# What makes a nanobody better against Sm protein F

The target is Sm protein F from fungi, shown here as a sequence that may be one domain of it. Sm proteins assemble into rings around RNA in the splicing machinery.

Target sequence: MSFAPLNPRPMLQDLVSRTVLVRLKWGEVEYKGTLVSVDSYMNLQLSGTEEYIADKPTGSLGQVLIRCNNVLWVRGADEGKDADAAMTG

The site joins a greasy helix face (target Pro8, Met11, Leu12, Leu15) to an exposed strand edge (target Val71 to Arg75). Target Met42 and Cys68 lie close by, and target Lys25, Arg67 and Arg75 add positive charge.

The binder is a nanobody, numbered sequentially along the chain shown.

Starting sequence: QVQLVESGGGLVQAGGSLRLSCAASGRTSSIKDYAWFRQAPGKEREFVAAVDSSGGTDYADSVKGRFTISRDNAKNTVFLQMNSLKPEDTAVYYCAALADERDSGGYVIKFYWGQGTQVTVSS

Backbone model:
């Protein structure tokens, strides 16, 4: 019996309220914005979202819903504060 | 890179059971969570079950008590035991893995999906 509630998205929940960078599987598209929620389908809702295509800024989109099946990866992007200490090479 | 391959789907009568398997290969040590999702015709992909690296589990309300997720870390395999199947369980079932990959660029969460296995429950 588990006494701790477990969410299949705990890694993503740690990023909620943080600025993230989300890379899509297609089109060299990235979104940078605040992760406001992760729903039961693992879809990501961002606010204050900036779009980049092929590393070039292409616009501000406000609120964006990103379907989980389009996501390649997500990383933290708070003010350049990536998780940096363990990976200094 | 992680590759996920599902197996074990098929046609089953209502009330029956199936056991799905998902074999992970590649850089499997970075996988923290496995999950099963499903997508019925005309519907969005929905969460079914997940298991974390400590063996903790979570289930959608619609499958609690009927489905059991488990993992075998030595074989990098996750399973979904589906009992008391109903026609509304008919869907393509997808294995998913979330990997915590840390390299010189810092933390990144990678999403990996299998190609899916069809489960059809006839009444």
């Amino acid at each position: 019996m588990s006494f701790a509630p477990l969410n299949p998205r705990p890694m993503l929940q740690d990023l909620v309220s943080r600025t993230v960078l989300v890379r899509l599987k297609w089109g060299e598209v990235e979104y940078k914005g605040t992760l406001v929620s992760v729903d039961s389908y693992m879809n990501l809702q961002l606010s204050g979202t900036e779009e980049y295509i092929a590393d070039k800024p292409t616009g501000s989109l406000g609120q964006v819903l990103i379907r989980c099946n389009n996501v390649l990866w997500v990383r933290g992007a708070d003010e350049g504060k990536d998780a940096d200490a363990a990976m200094t090479g | 890179q992680v590759q996920l391959v599902e197996s074990g789907g098929g046609l089953v009568q209502a009330g029956g059971s199936l056991r799905l398997s998902c074999a992970a290969s590649g850089r499997t040590s970075s996988i923290k969570d496995y999950a099963w999702f499903r997508q019925a015709p005309g519907k969005e992909r929905e969460f079914v079950a997940a298991v974390d690296s400590s063996g903790g589990t979570d289930y959608a309300d619609s499958v609690k008590g009927r489905f059991t997720i488990s993992r075998d870390n030595a074989k990098n395999t996750v399973f979904l035991q589906m009992n008391s199947l109903k026609p509304e369980d008919t869907a393509v079932y997808y294995c998913a893995a979330l990997a915590d990959e840390r390299d010189s660029g810092g933390y990144v969460i990678k999403f990996y999906w299998g190609q899916g296995t069809q489960v059809t429950v006839s009444s």

In the starting design, CDR3 does most of the work. Binder Leu98, Ile109 and Phe111 cover the helix, and the backbones of Ile109 and Phe111 hydrogen-bond to those of target Val74 and Leu72. Binder Lys110 lies against target Trp73, and framework Glu44 forms a salt bridge with target Arg67.

Structures and outcomes alike are computed, and no experiment has checked any of them. Each round tests swaps on the current lead, which at first is the starting design.

## Round 1: Asp52→Arg with Ser104→Phe

Q: What happens when CDR2 trades an acid for a base while CDR3 gains an aromatic ring?

A: The pair is predicted to weaken binding, so the starting design remains the current lead. Neither original residue has a steady contact with the target, and the model cannot place either replacement dependably. The contacts do not explain the loss, and the two swaps cannot be separated.

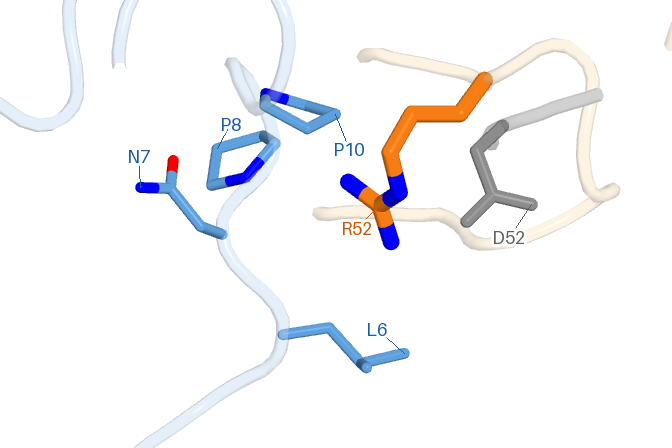
Close-up of Asp52→Arg, with the old side chain gray, the new one orange and target Leu6, Asn7, Pro8 and Pro10 blue. These views use one predicted model apiece and draw its polar contacts as dashes; the discussion ignores those that don't recur across predictions.

## Round 2: Asp103→Gly

Q: Does the CDR3 acid at position 103 matter?

A: Removing it is predicted to weaken binding, and the lead stays put. Asp103 has no steady contact in this design, and Gly103 has no reliable placement. One possible reason is the lost negative charge, since this part of the target carries Arg75.

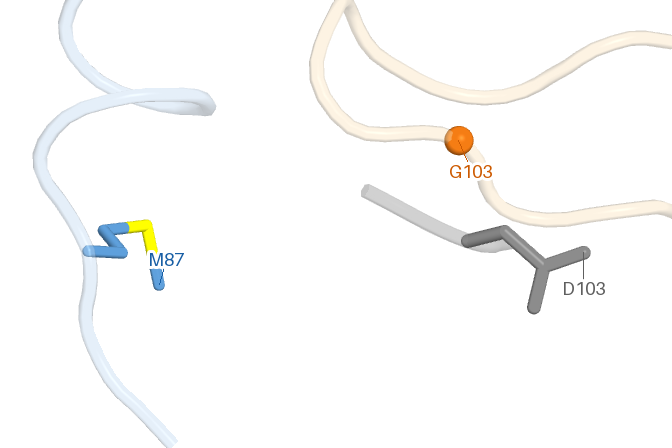
Close-up of Asp103→Gly, with target Met87.

## Round 3: Asp103→Lys with Phe111→Val

Q: What if position 103 reverses its charge and position 111 trades an aromatic ring for a small branched chain?

A: Binding is predicted to weaken with this double swap, and the lead is unchanged. Phe111 starts out against target Leu12, Met42, Val71 and Val74, while neither new side chain has a trustworthy position. Lost hydrophobic bulk at 111 may contribute, but this round cannot divide the blame.

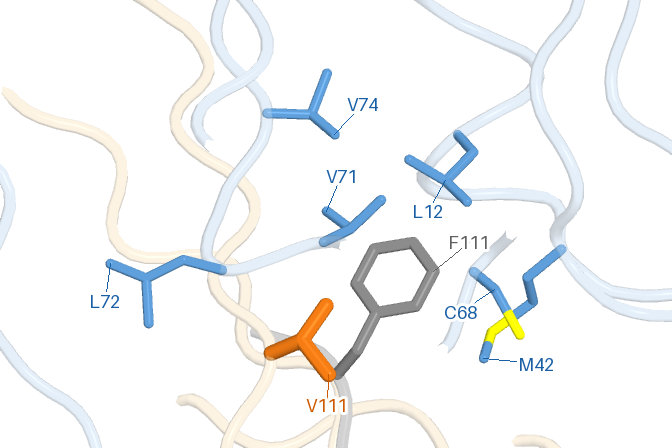
Close-up of Phe111→Val, with target Leu12, Met42, Cys68, Val71, Leu72 and Val74.

## Round 4: Gly56→Trp

Q: Can a large aromatic side chain in CDR2 find something to hold?

A: This swap is predicted to leave binding about the same, so it is not carried forward. Neither Gly56 nor Trp56 makes a steady contact with the target. The likely lesson is that bulk adds little where it has no partner.

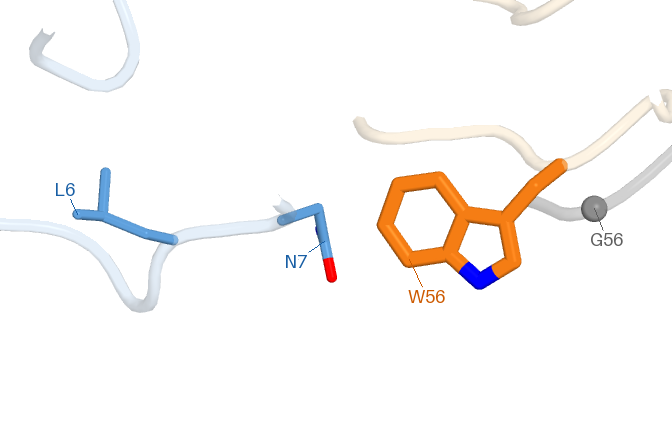
Close-up of Gly56→Trp, with target Leu6 and Asn7.

## Round 5: Phe111→Leu

Q: Is a greasy but non-aromatic side chain enough at CDR3 position 111?

A: Apparently not: Leu111 is predicted to weaken binding, and the lead holds. Phe111 touches target Leu12, Met42, Val71 and Val74, and the model offers no firm arrangement for Leu111. Leucine keeps the hydrophobic character but lacks the flat ring, which may be what this pocket of contacts prefers.

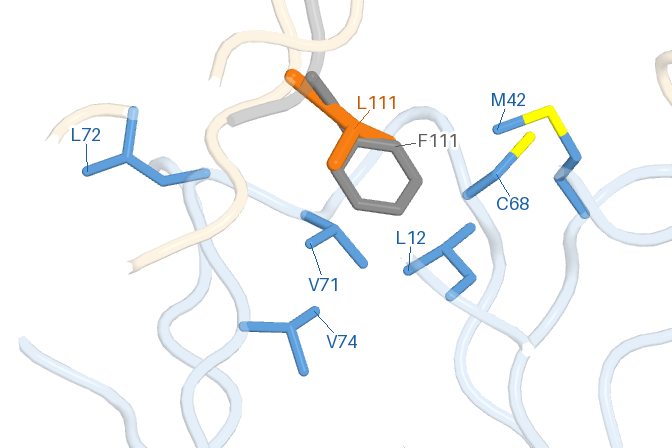
Close-up of Phe111→Leu, with target Leu12, Met42, Cys68, Val71, Leu72 and Val74.

## Round 6: Phe111→Ala

Q: And if the same side chain is cut back to a single methyl group?

A: Phe111→Ala is predicted to weaken binding as well, leaving the lead as it is. The ring's contacts with the target's helix and strands can no longer be counted on, because the pose is uncertain. Alanine is probably too small to replace that hydrophobic surface.

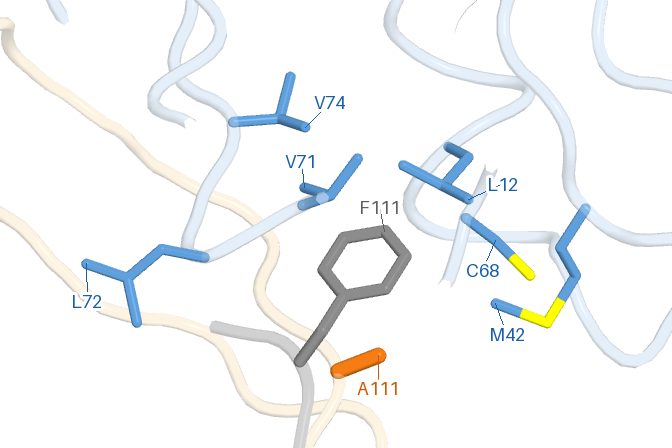
Close-up of Phe111→Ala, the variant laid onto the earlier design's pose, with target Leu12, Met42, Cys68, Val71, Leu72 and Val74.

## Round 7: Lys32→Arg

Q: Does CDR1 position 32 care which positive side chain it carries?

A: The swap is predicted to make no real difference to binding, and the lead keeps Lys32. Lys32 rests on target Met11, a contact Arg32 loses. Elsewhere, binder Asp33 gains target Arg9 and binder Trp113 gains target Asn69, while binder Leu98 lets go of target Leu12. These gains and losses may roughly cancel.

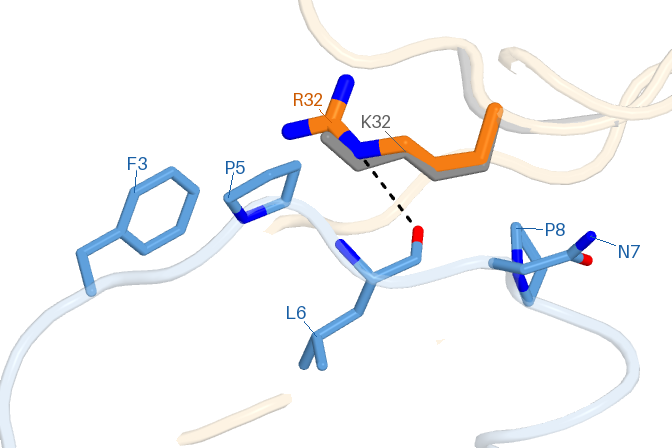
Close-up of Lys32→Arg, the old binder laid onto the new pose, with target Phe3, Pro5, Leu6, Asn7 and Pro8.

## Round 8: Phe111→Val

Q: What does valine do at position 111 when nothing else changes?

A: On its own, it is predicted to weaken binding, so Phe111 stays in the lead. Again the model gives no settled pose for the shorter side chain, in place of a ring that touches target Leu12, Met42, Val71 and Val74. Lost aromatic bulk is a reasonable explanation, and it fits the leucine and alanine results.

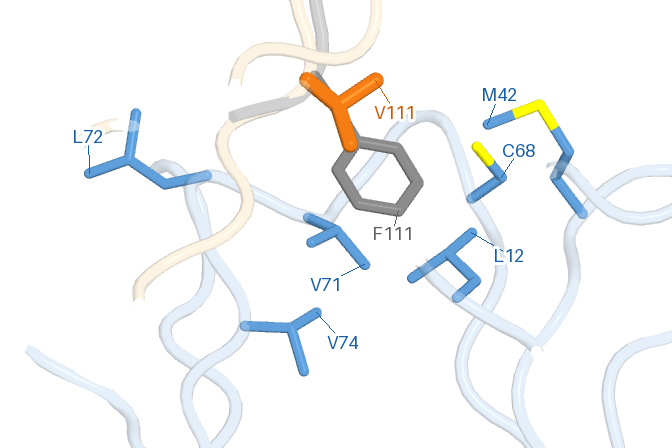
Close-up of Phe111→Val alone, with target Leu12, Met42, Cys68, Val71, Leu72 and Val74.

## Round 9: Lys32→His with Gly105→Arg

Q: What comes of giving CDR1 a histidine and CDR3 a long, charged side chain?

A: Together they are predicted to strengthen binding, and both swaps enter the current lead. His32 keeps the contact with target Met11. Gly105 only grazes target Arg75, whereas Arg105 lies along it despite the matching charges, and binder Leu98 also reaches target Arg9. Added contact surface may outweigh the repulsion, but the pair cannot be split.

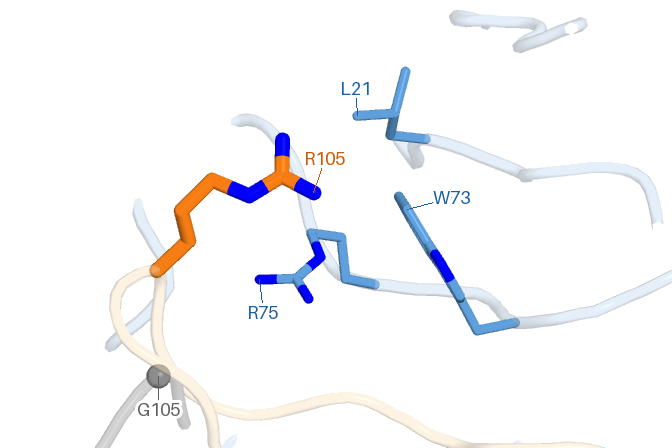
Close-up of Gly105→Arg, with target Leu21, Trp73 and Arg75.

## Round 10: Lys110→Ser

Q: Can a short polar side chain stand in for CDR3's Lys110?

A: Serine is predicted to weaken binding here, and the lead keeps its lysine. Lys110 lies against target Trp73, while Ser110 makes only glancing contact with target Leu72 and Trp73. The shorter side chain probably covers too little of the tryptophan.

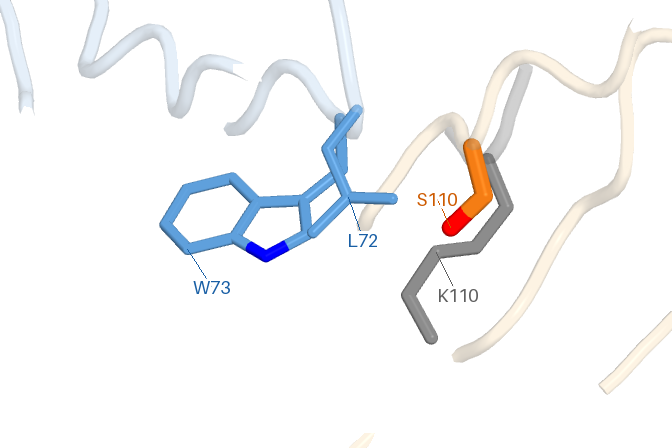
Close-up of Lys110→Ser, with target Leu72 and Trp73.

## Round 11: Arg105→Trp

Q: Would an aromatic side chain do the job of Arg105?

A: This swap is predicted to weaken binding, so Arg105 remains in the lead. Arg105 has a defined contact with target Arg75, but Trp105 has no dependable position. Size alone therefore seems insufficient; arginine's flexibility may help it here.

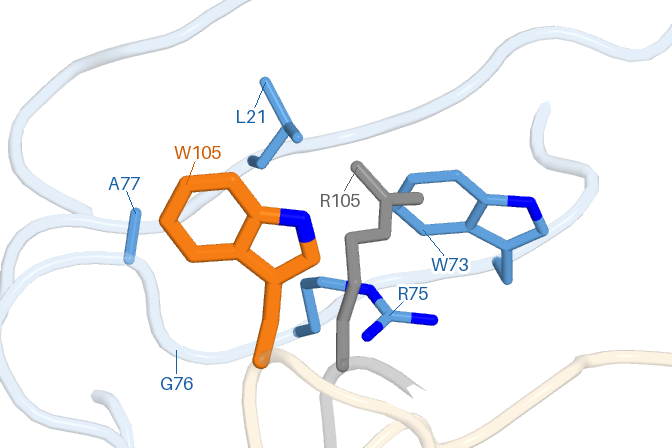
Close-up of Arg105→Trp, the variant laid onto the earlier design's pose, with target Leu21, Trp73, Arg75, Gly76 and Ala77.

## Round 12: Ile109→Leu

Q: Isoleucine and leucine have the same atoms in a different arrangement. Does CDR3 position 109 notice?

A: It does in the model: Leu109 is predicted to weaken binding, and the lead retains Ile109. Both side chains touch target Met11 and Leu12, and both residues keep the backbone hydrogen bond with target Val74. Only binder Leu98's contact with target Leu12 disappears, which hardly explains the result by itself.

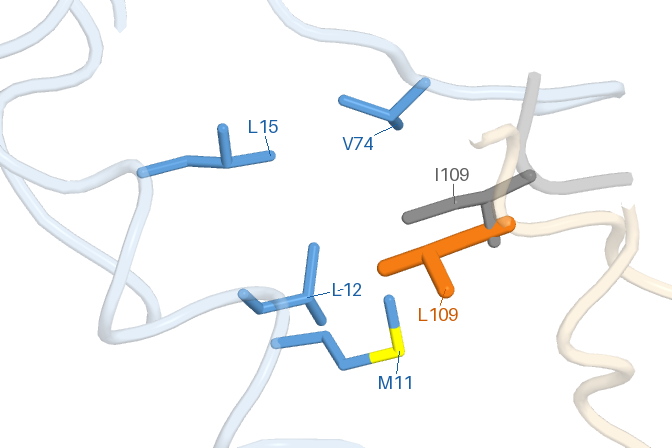
Close-up of Ile109→Leu, with target Met11, Leu12, Leu15 and Val74.

## Round 13: Arg105→Ser with Lys110→Pro

Q: What if two long basic side chains in CDR3 give way to a small polar one and a rigid one?

A: The double swap is predicted to weaken binding, and neither change is kept. Arg105 loses its defined contact with target Arg75 and Lys110 its contact with target Trp73, with no reliable pose for either newcomer. Less side-chain reach is a plausible cause, though the shares are unknown.

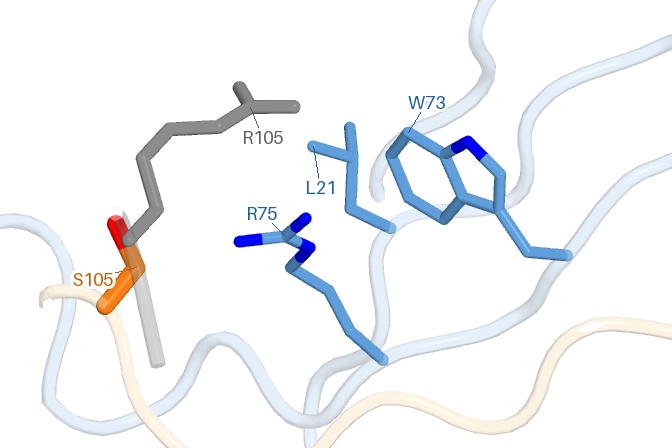
Close-up of Arg105→Ser, with target Leu21, Trp73 and Arg75.

## Round 14: Leu98→Met

Q: Can CDR3 position 98 exchange one hydrophobic side chain for another?

A: Binding is predicted to stay about level, so the lead keeps Leu98. Both residues touch target Arg9, Leu12 and Met42, and binder Trp113 picks up target Lys25. The similar size and greasiness of the two side chains probably explain the tie.

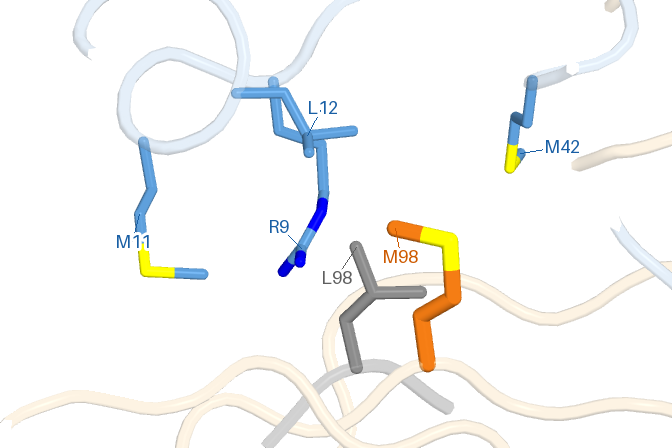
Close-up of Leu98→Met, with target Arg9, Met11, Leu12 and Met42.

## Round 15: Asp52→Tyr with Arg105→Ser

Q: How does the lead respond to an aromatic side chain in CDR2 and a short polar one in CDR3?

A: The combination is predicted to weaken binding severely, and the lead stands. Asp52 has no steady contact to lose, while Arg105 gives up its place on target Arg75; neither replacement is confidently positioned. The contacts do not account for so large a drop, nor show which swap matters more.

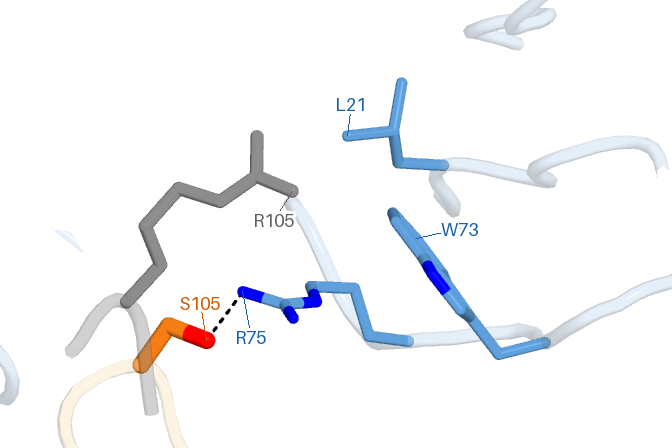
Close-up of Arg105→Ser, from the round pairing it with Asp52→Tyr, with target Leu21, Trp73 and Arg75.

## Round 16: Tyr107→Arg

Q: What does a positive charge do in place of the CDR3 tyrosine at 107?

A: Arg107 is predicted to strengthen binding and joins the current lead. Tyr107 sits against target Met87; Arg107 leaves it and makes only light contact with target Met11, Asp14 and Arg75. Attraction to the acidic Asp14 may help, but such slight contacts leave the gain only partly explained.

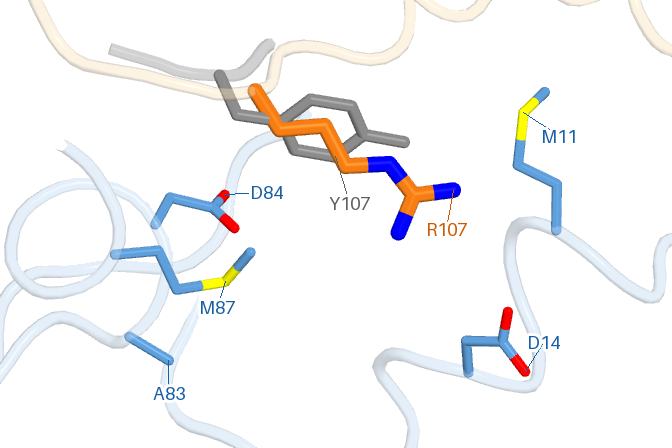
Close-up of Tyr107→Arg, with target Met11, Asp14, Ala83, Asp84 and Met87.

## Round 17: Gly106→Tyr

Q: Is there room for a large side chain at CDR3 position 106?

A: Tyr106 is predicted to weaken binding severely, so Gly106 stays in the lead. The tyrosine does gain contact with target Arg75, which Gly106 only skims. In exchange, binder Asp103 loses its salt bridge with that same arginine, and binder Asp33 loses target Arg9. The lost charge pairing is a likely part of the cost.

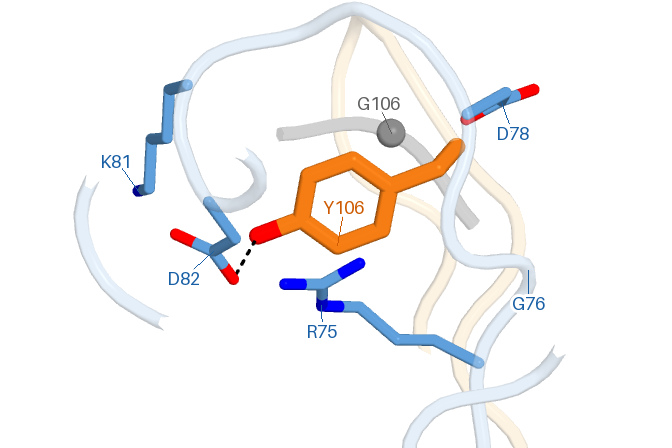
Close-up of Gly106→Tyr, the old binder laid onto the new pose, with target Arg75, Gly76, Asp78, Lys81 and Asp82.

## Round 18: Ala96→Phe

Q: What changes when a small side chain at the base of CDR3 becomes a large aromatic one?

A: This swap is predicted to strengthen binding greatly, and it becomes part of the lead. Ala96 has no steady contact with the target, whereas Phe96 rests on target Met42 and Cys68. The new hydrophobic contact is the likeliest reason.

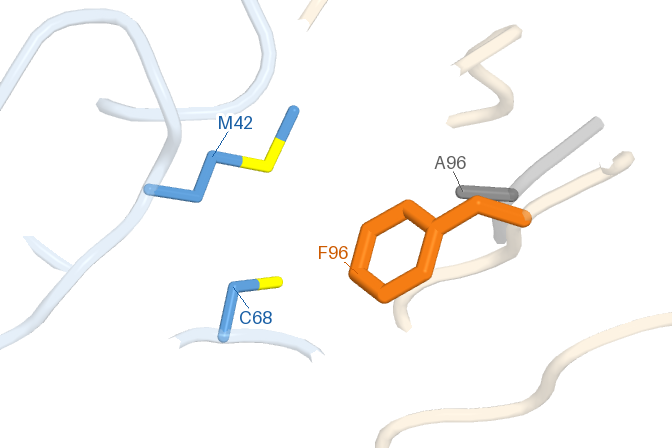
Close-up of Ala96→Phe, with target Met42 and Cys68.

## The overall best design

The best design carries Lys32→His, Ala96→Phe, Gly105→Arg and Tyr107→Arg. It is predicted to bind far more strongly than the starting design, with a confidently modelled interface.

Final sequence: QVQLVESGGGLVQAGGSLRLSCAASGRTSSIHDYAWFRQAPGKEREFVAAVDSSGGTDYADSVKGRFTISRDNAKNTVFLQMNSLKPEDTAVYYCFALADERDSRGRVIKFYWGQGTQVTVSS

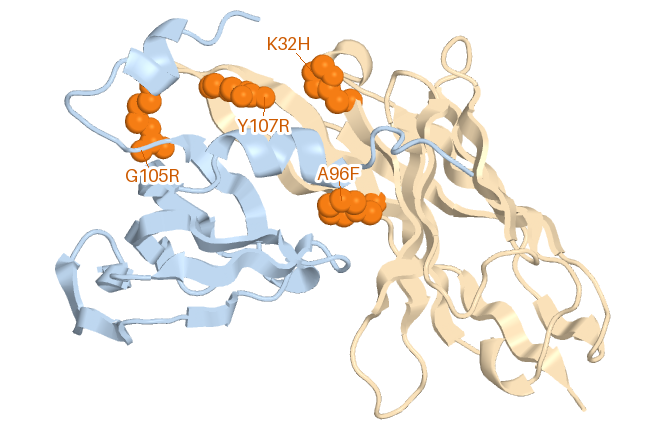
The whole final complex, with the target pale blue, the binder pale orange and the side chains that differ from the start shown as orange spheres.

## What this target wants from a binder

Q: Which positions carry the interface, and what does each need?

A: The predictions favor a hydrophobic CDR3 core. Position 111 wants phenylalanine: valine, leucine and alanine all fall short. Position 96 gains greatly from phenylalanine beside target Met42 and Cys68. Position 109 favors isoleucine over leucine, while 98 accepts leucine or methionine against the target's helix.

Around that core, charge and reach matter. Lysine at 110 suits target Trp73 better than serine does. Asp103 is worth keeping, and in the final model it forms a salt bridge with target Arg75. Arginine is favored over tyrosine at 107 and over tryptophan at 105. The original gain at 105 came together with His32, so its own share is uncertain, as is histidine's.

Q: What is best avoided?

A: The predictions argue against trimming Phe111, shortening Lys110 or crowding Gly106 with tyrosine. Bulk with no partner, as at position 56, brings no expected benefit. Position 52 remains unresolved, because both of its swaps were tested alongside another change.